Changing a minibinder against a bacterial glutathione peroxidase

The surface that this binder covers on its target, a bacterial glutathione peroxidase, is built mostly from loops. It combines aromatic and other hydrophobic side chains with positively charged arginines and lysines, and leaves some backbone groups open to hydrogen bonding. The binder is a helical protein of 86 residues that meets this surface with its second and fourth helices.

Target sequence: MDGTPIHLSAFKGKKILLVNTASKCGFTPQLEDLQEMHRKYANQLVIIGFPSNEFAAQDPGSNTEIEGFCKKNYGVDFILSEKINVKKNDLQHPVYRWLTQKTLNQFKNSRVLWNFQKYLISENGELVKIIRPWRSPKCKFILQWLDSK

Starting binder sequence: DFYEKNFSNFSKKERKEIKNLFRDFKMTVFSHLGSDSPEAKKGLRDVRDLAKEVAKKEGYEEFIEKVQDRMDEFFDQWEKDVDANN

In the starting design, binder residues L21, F25 and T28 from helix 2 and Q68, M71 and F75 from helix 4 gather around the target's W134. The binder's T28, H32 and F75 lie against target L113, while acidic side chains along helix 4 pair with the target's basic ones.

Each step makes one change to the current lead, meaning the best design so far, and is judged against it. Every structure, and every gain, loss or tie described here, is computed rather than measured.

Step 1. Predicted binding of the target deteriorates sharply after D72W. On binder helix 4, D72 rests against target R132, hydrogen bonds to W134 and forms a salt bridge with R135. The tryptophan variant cannot be placed on the target with confidence, so its contacts are unknown. A reasonable inference is that a large, neutral ring cannot stand in for a small carboxylate between two arginines. The lead keeps D72.

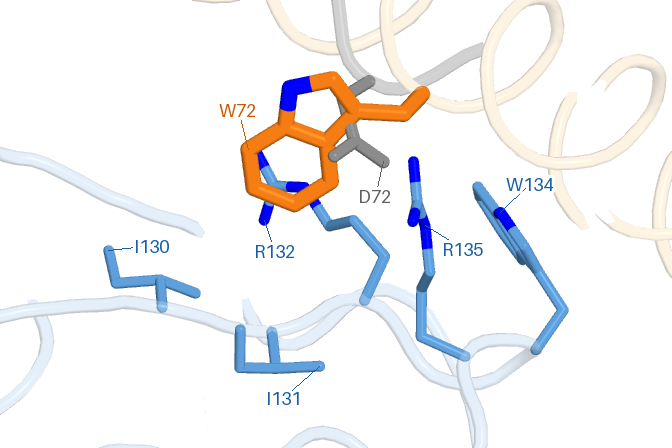
D72W is shown near target R132, W134 and R135, with the old side chain in gray, the new one in orange and the target's residues in blue. These views use one predicted model apiece and draw its polar contacts as dashes; only those that persist from model to model count as bonds in the text.

Step 2. With D69M, affinity for the target will probably stay put. The binder's D69, also on helix 4, makes a salt bridge with target R135, whereas methionine only grazes that arginine. The bridge seems to be worth little, perhaps because binder D72 already offers R135 a negative partner. With no gain to collect, the change is set aside.

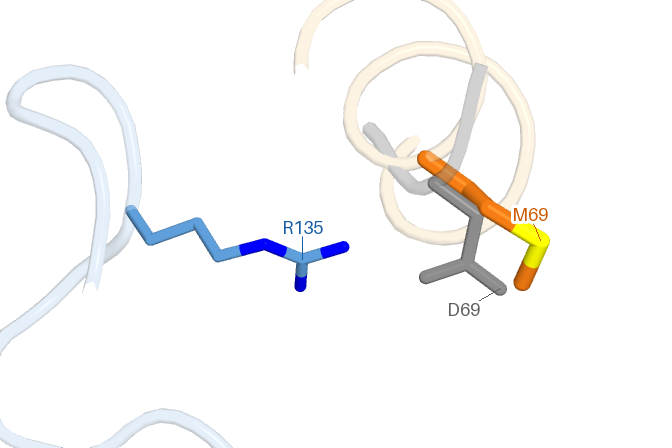
Binder change D69M is shown beside target R135.

Step 3. The computed affinity of the D76E variant, set against the current lead, comes out even. Aspartate at this helix 4 position forms salt bridges with target K108 and R132, and glutamate does the same. Lysine and arginine are long and flexible, which probably lets them accommodate an acid that is one methylene longer. D76 stays.

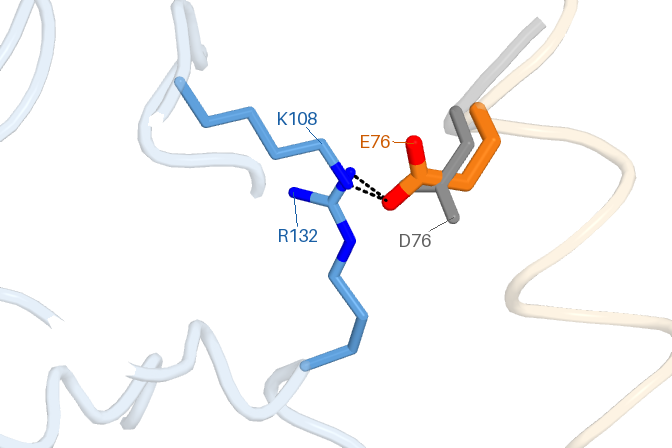
The D76E change appears with target K108 and R132.

Step 4. Modelled binding of the target improves after Q68H. On binder helix 4, Q68 lies against target W134 and R135 and hydrogen bonds to the backbone of W134. Histidine preserves these contacts, although a hydrogen bond from the binder's backbone to R135 disappears. No new contact accounts for the gain, but a flat, rigid ring may fit against tryptophan and arginine better than a flexible amide does. Q68H is carried forward in the current lead.

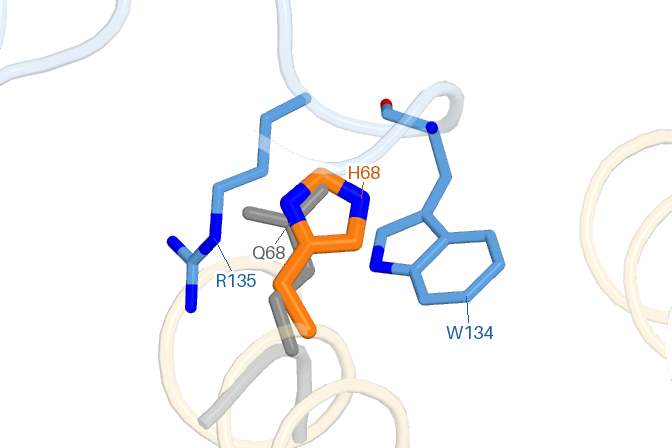
Q68H is drawn next to target W134 and R135.

Step 5. In the event of H68E, affinity is expected to decrease. Glutamate still touches target W134 and R135, and it gains a salt bridge and a backbone hydrogen bond to R135, but it gives up the bond to the W134 backbone. Elsewhere, binder E65 switches from target R135 to K140, binder D83 pairs with target R111, and binder M27 leaves target W114. The added charge pairing apparently fails to make up for the lost ring and the rearranged packing. The lead retains H68.

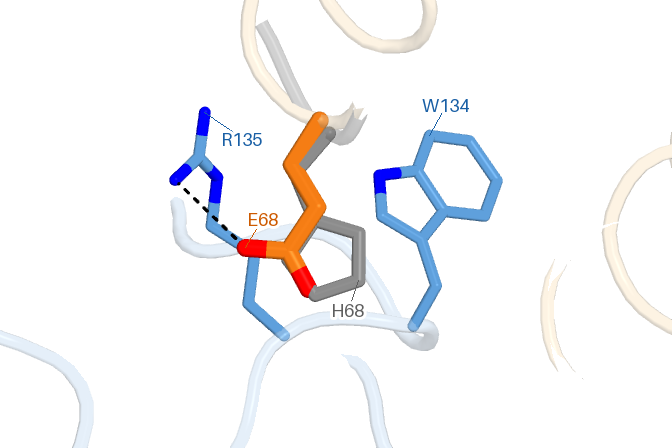
H68E is shown with the target's W134 and R135.

Step 6. Set against the current lead, the D83E variant comes out level in predicted affinity. Near the end of binder helix 4, D83 touches target N109, and the longer glutamate adds a hydrogen bond to the same residue. Such a bond at the edge of an interface may do little more than replace bonds to water. The change is not kept.

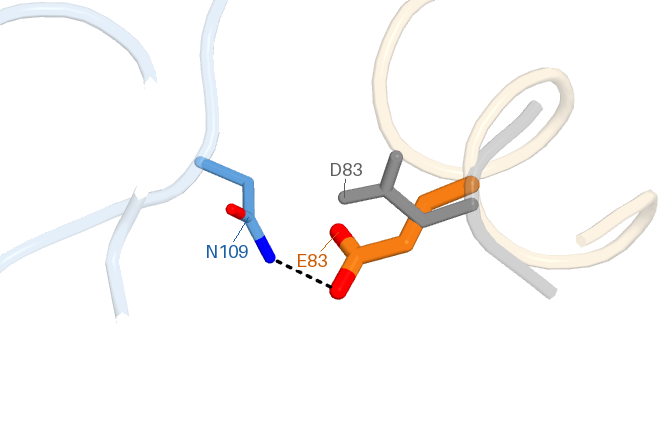
Binder change D83E appears alongside target N109.

Step 7. Computed binding remains comparable after S31D. The binder's S31, on helix 2, sits against target W114. Aspartate holds that contact and also forms a salt bridge with target K87. The attraction may be cancelled by the cost of drawing charged groups partly out of water, so a new bridge need not mean a better design. S31 remains in the lead.

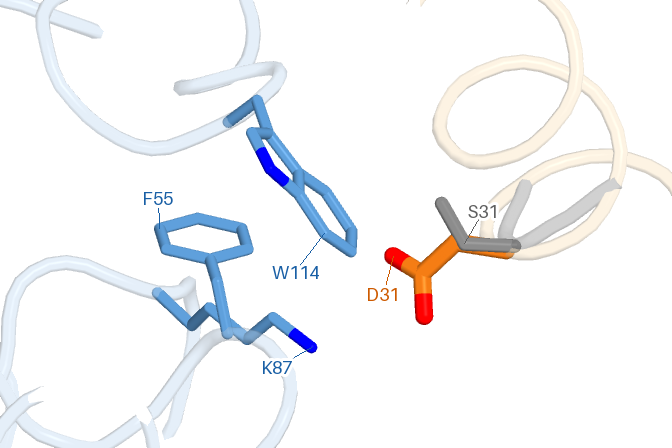
S31D is shown among target F55, K87 and W114.

Step 8. With E79L, affinity for the target is predicted to fall steeply. On binder helix 4, E79 lies against target S110, hydrogen bonds to the backbone of R111 and forms a salt bridge with R132. Leucine can only rest against R111. Other contacts go too: binder L21 with target W134, binder D76 with target K108, and binder W78 with target R111, although binder T28 gains contact with target W114. The carboxylate appears to fasten this end of the helix in a way that a hydrocarbon cannot. E79 is retained.

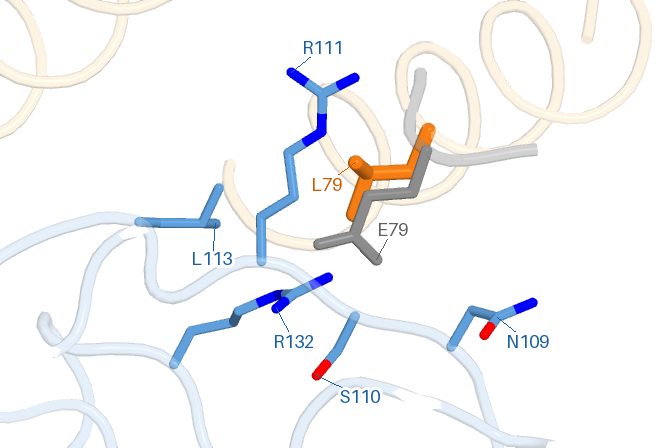
E79L is drawn with nearby target residues, including S110, R111 and R132.

Step 9. The modelled affinity of the H68S variant comes out behind that of the current lead. Serine still touches target R135, but it loses both the packing against W134 and the hydrogen bond to that residue's backbone. Farther along the helix, binder E79 and D83 gain salt bridges with target R111, and E79 parts from target S110. The likely problem is that serine is too small to cover the surface that histidine occupies. H68 stays.

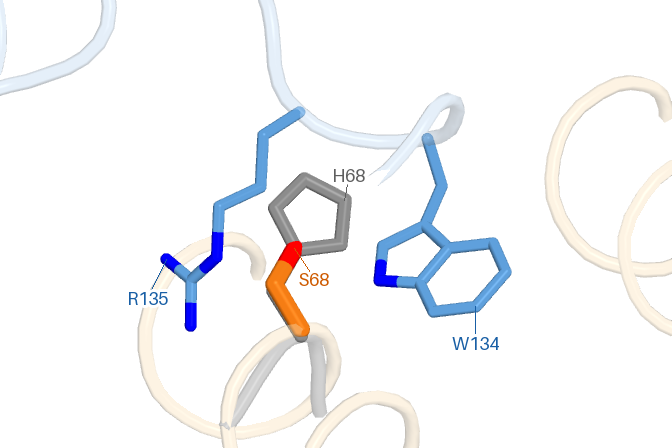
The H68S change is shown beside target W134 and R135.

Step 10. Predicted binding of the target remains comparable after H68F. Phenylalanine lies against target W134 and R135 as histidine does, but its side chain cannot hydrogen bond to the W134 backbone. This helps to separate shape from polarity: the two rings perform alike, while glutamine, which makes the hydrogen bond, trails histidine, as do glutamate and serine. An aromatic ring therefore seems to be the useful feature at binder position 68. The lead continues with histidine.

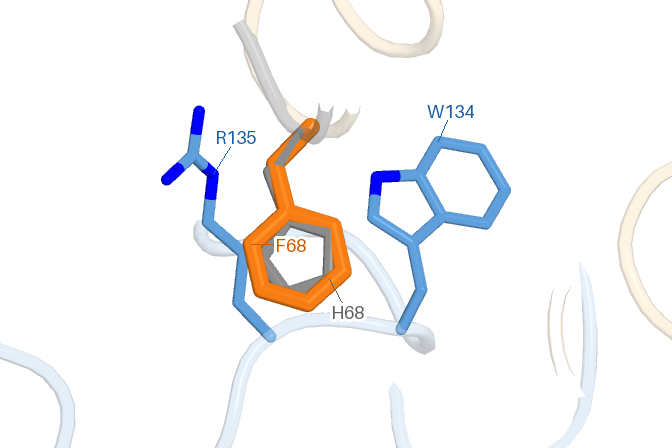
H68F appears next to the target's W134 and R135.

Step 11. In the event of E79V, a large decrease in affinity is expected. The short, branched valine merely brushes target N109, S110, R111 and R132, with neither the hydrogen bond to the R111 backbone nor the salt bridge to R132. Since leucine also fares badly here, the shared cause is probably the loss of glutamate's polar contacts. The binder keeps E79.

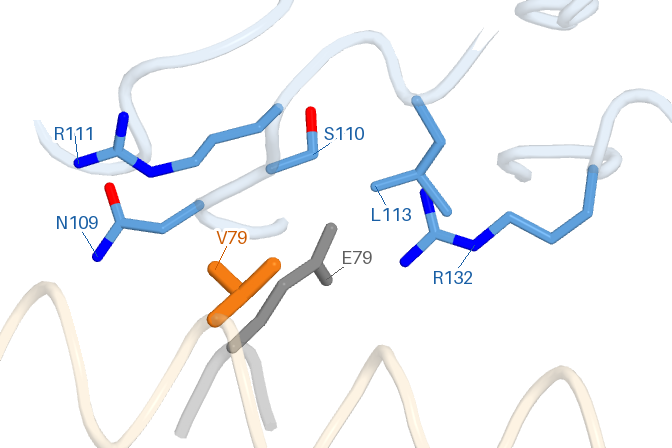
E79V is shown with target N109, S110, R111, L113 and R132.

Step 12. The F75W variant falls behind the current lead in computed affinity. On binder helix 4, F75 nestles against target L113 and W134, and tryptophan touches the same residues, so the contacts alone do not explain the loss. One possibility is that the larger indole fits less comfortably in a space that a phenyl ring already fills. F75 is kept.

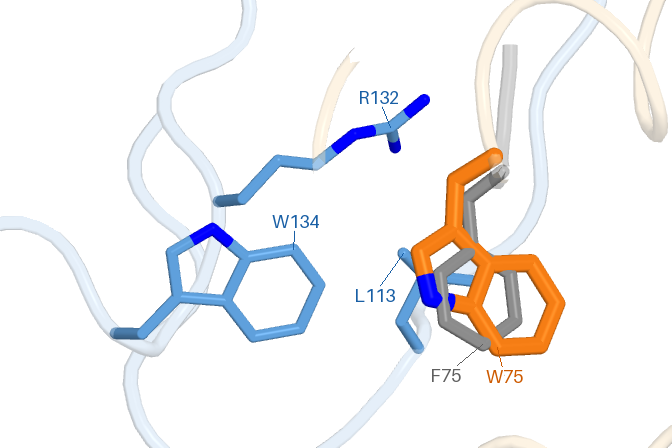
Binder change F75W is drawn near target L113, R132 and W134.

Step 13. Modelled binding is about the same after H32Q. The binder's H32, on helix 2, leans on target L113 and hydrogen bonds to its backbone. Glutamine does both and also bonds to the backbone of target V112. Either polar side chain seems able to serve this loop, and the extra bond may be offset by the cost of holding a more flexible residue still. The change is not carried forward.

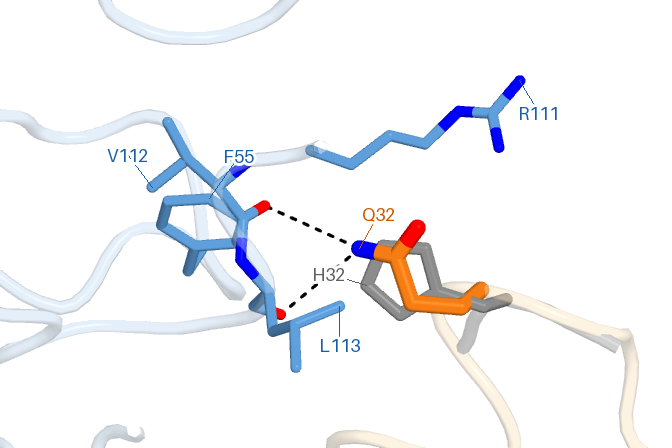
H32Q appears with target F55, R111, V112 and L113.

Step 14. With D72H, affinity for the target is predicted to drop sharply. As with tryptophan at this binder position, no reliable bound arrangement emerges, so the new contacts cannot be described. Histidine is smaller than tryptophan and can form hydrogen bonds, but it is still bulkier than aspartate and lacks the negative charge that pairs with target R135. Both results suggest a need for a compact acid, though they do not separate size from charge. D72 stays.

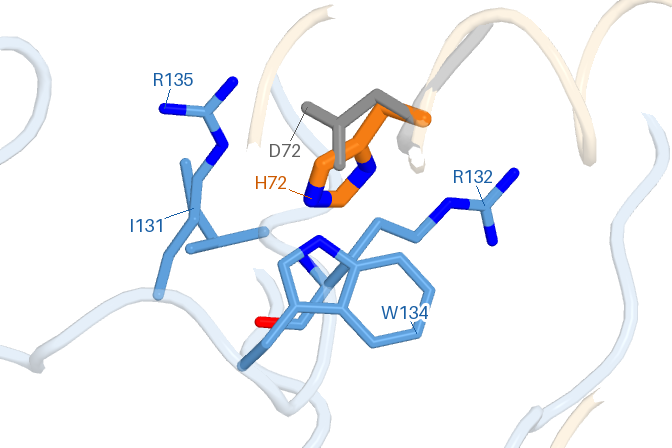
D72H is shown with the variant laid onto the earlier design's pose, near target I131, R132, W134 and R135.

Step 15. The predicted affinity of the D24E variant, set against the current lead, comes out ahead. On binder helix 2, D24 touches only target F27. Glutamate keeps that contact, settles against target G26, and hydrogen bonds to the G26 backbone and to target W114. Binder L21, T28 and V82 also gain contact with target F27, W114 and R111, respectively, while binder D76 loses its bridge to target K108. The charge is unchanged, so the benefit probably comes from reach, with the extra methylene bringing the carboxylate to partners that aspartate misses. D24E joins Q68H in the current lead.

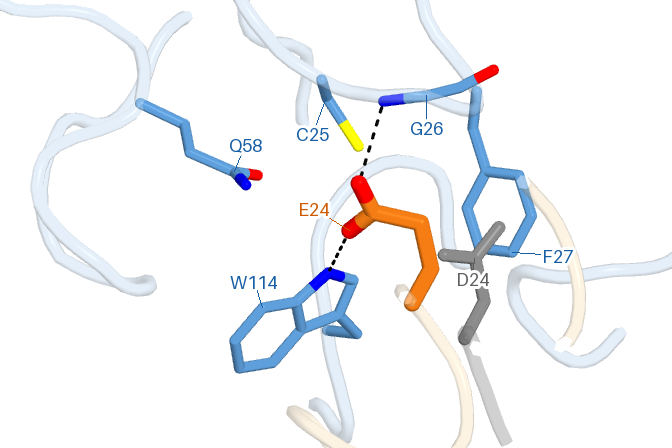
D24E is drawn with target C25, G26, F27, Q58 and W114.

Step 16. Computed binding remains comparable after K26E. Neither lysine nor glutamate at this position on binder helix 2 makes a lasting contact with the target. Although the target surface is rich in basic residues, reversing a charge with no partner nearby appears to matter little. The binder keeps K26.

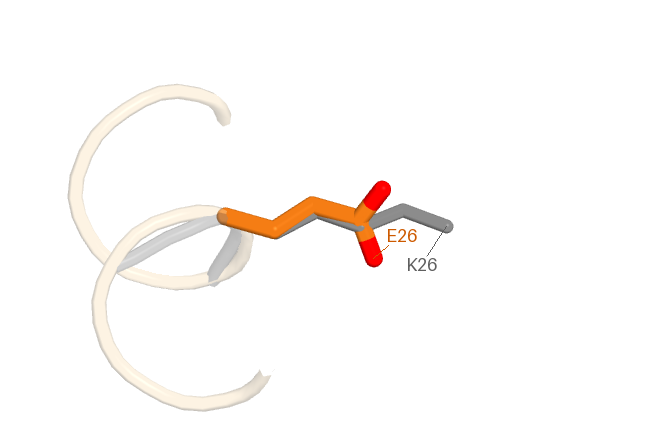
Binder change K26E is shown with no target residue close enough to be drawn.

The best design overall carries D24E/Q68H. It is predicted to bind better than the starting design, and its interface is modelled with confidence.

Final binder sequence: DFYEKNFSNFSKKERKEIKNLFREFKMTVFSHLGSDSPEAKKGLRDVRDLAKEVAKKEGYEEFIEKVHDRMDEFFDQWEKDVDANN

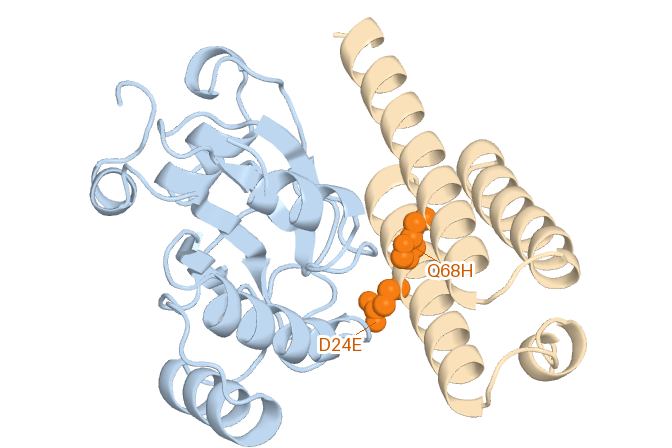
The whole final complex is shown with the target in pale blue, the binder in pale orange and the side chains changed by D24E/Q68H as orange spheres.

For this target, the predictions favor a binder that covers W134 and L113 with hydrophobic side chains and surrounds them with well-placed acids. In the final model, binder L21, F25, M71 and F75 enclose target W134, while binder T28, H32 and F75 cover target L113. Phenylalanine is preferred to the larger tryptophan at binder position 75. Position 68 does best with a ring, either histidine or phenylalanine, against target W134 and R135, and less well with glutamine, glutamate or serine.

Among the binder's acids, the predictions favor aspartate at 72 to meet target W134 and R135, glutamate at 79 to link the target's R111 backbone with R132, and glutamate at 24 to reach target G26 and W114. The changes most clearly to avoid are bulky rings at 72 and hydrophobic side chains at 79. Binder positions 26, 31, 32, 69, 76 and 83 each tolerate the one alternative tried, and an added hydrogen bond or salt bridge at 31, 32 or 83 brings no predicted gain.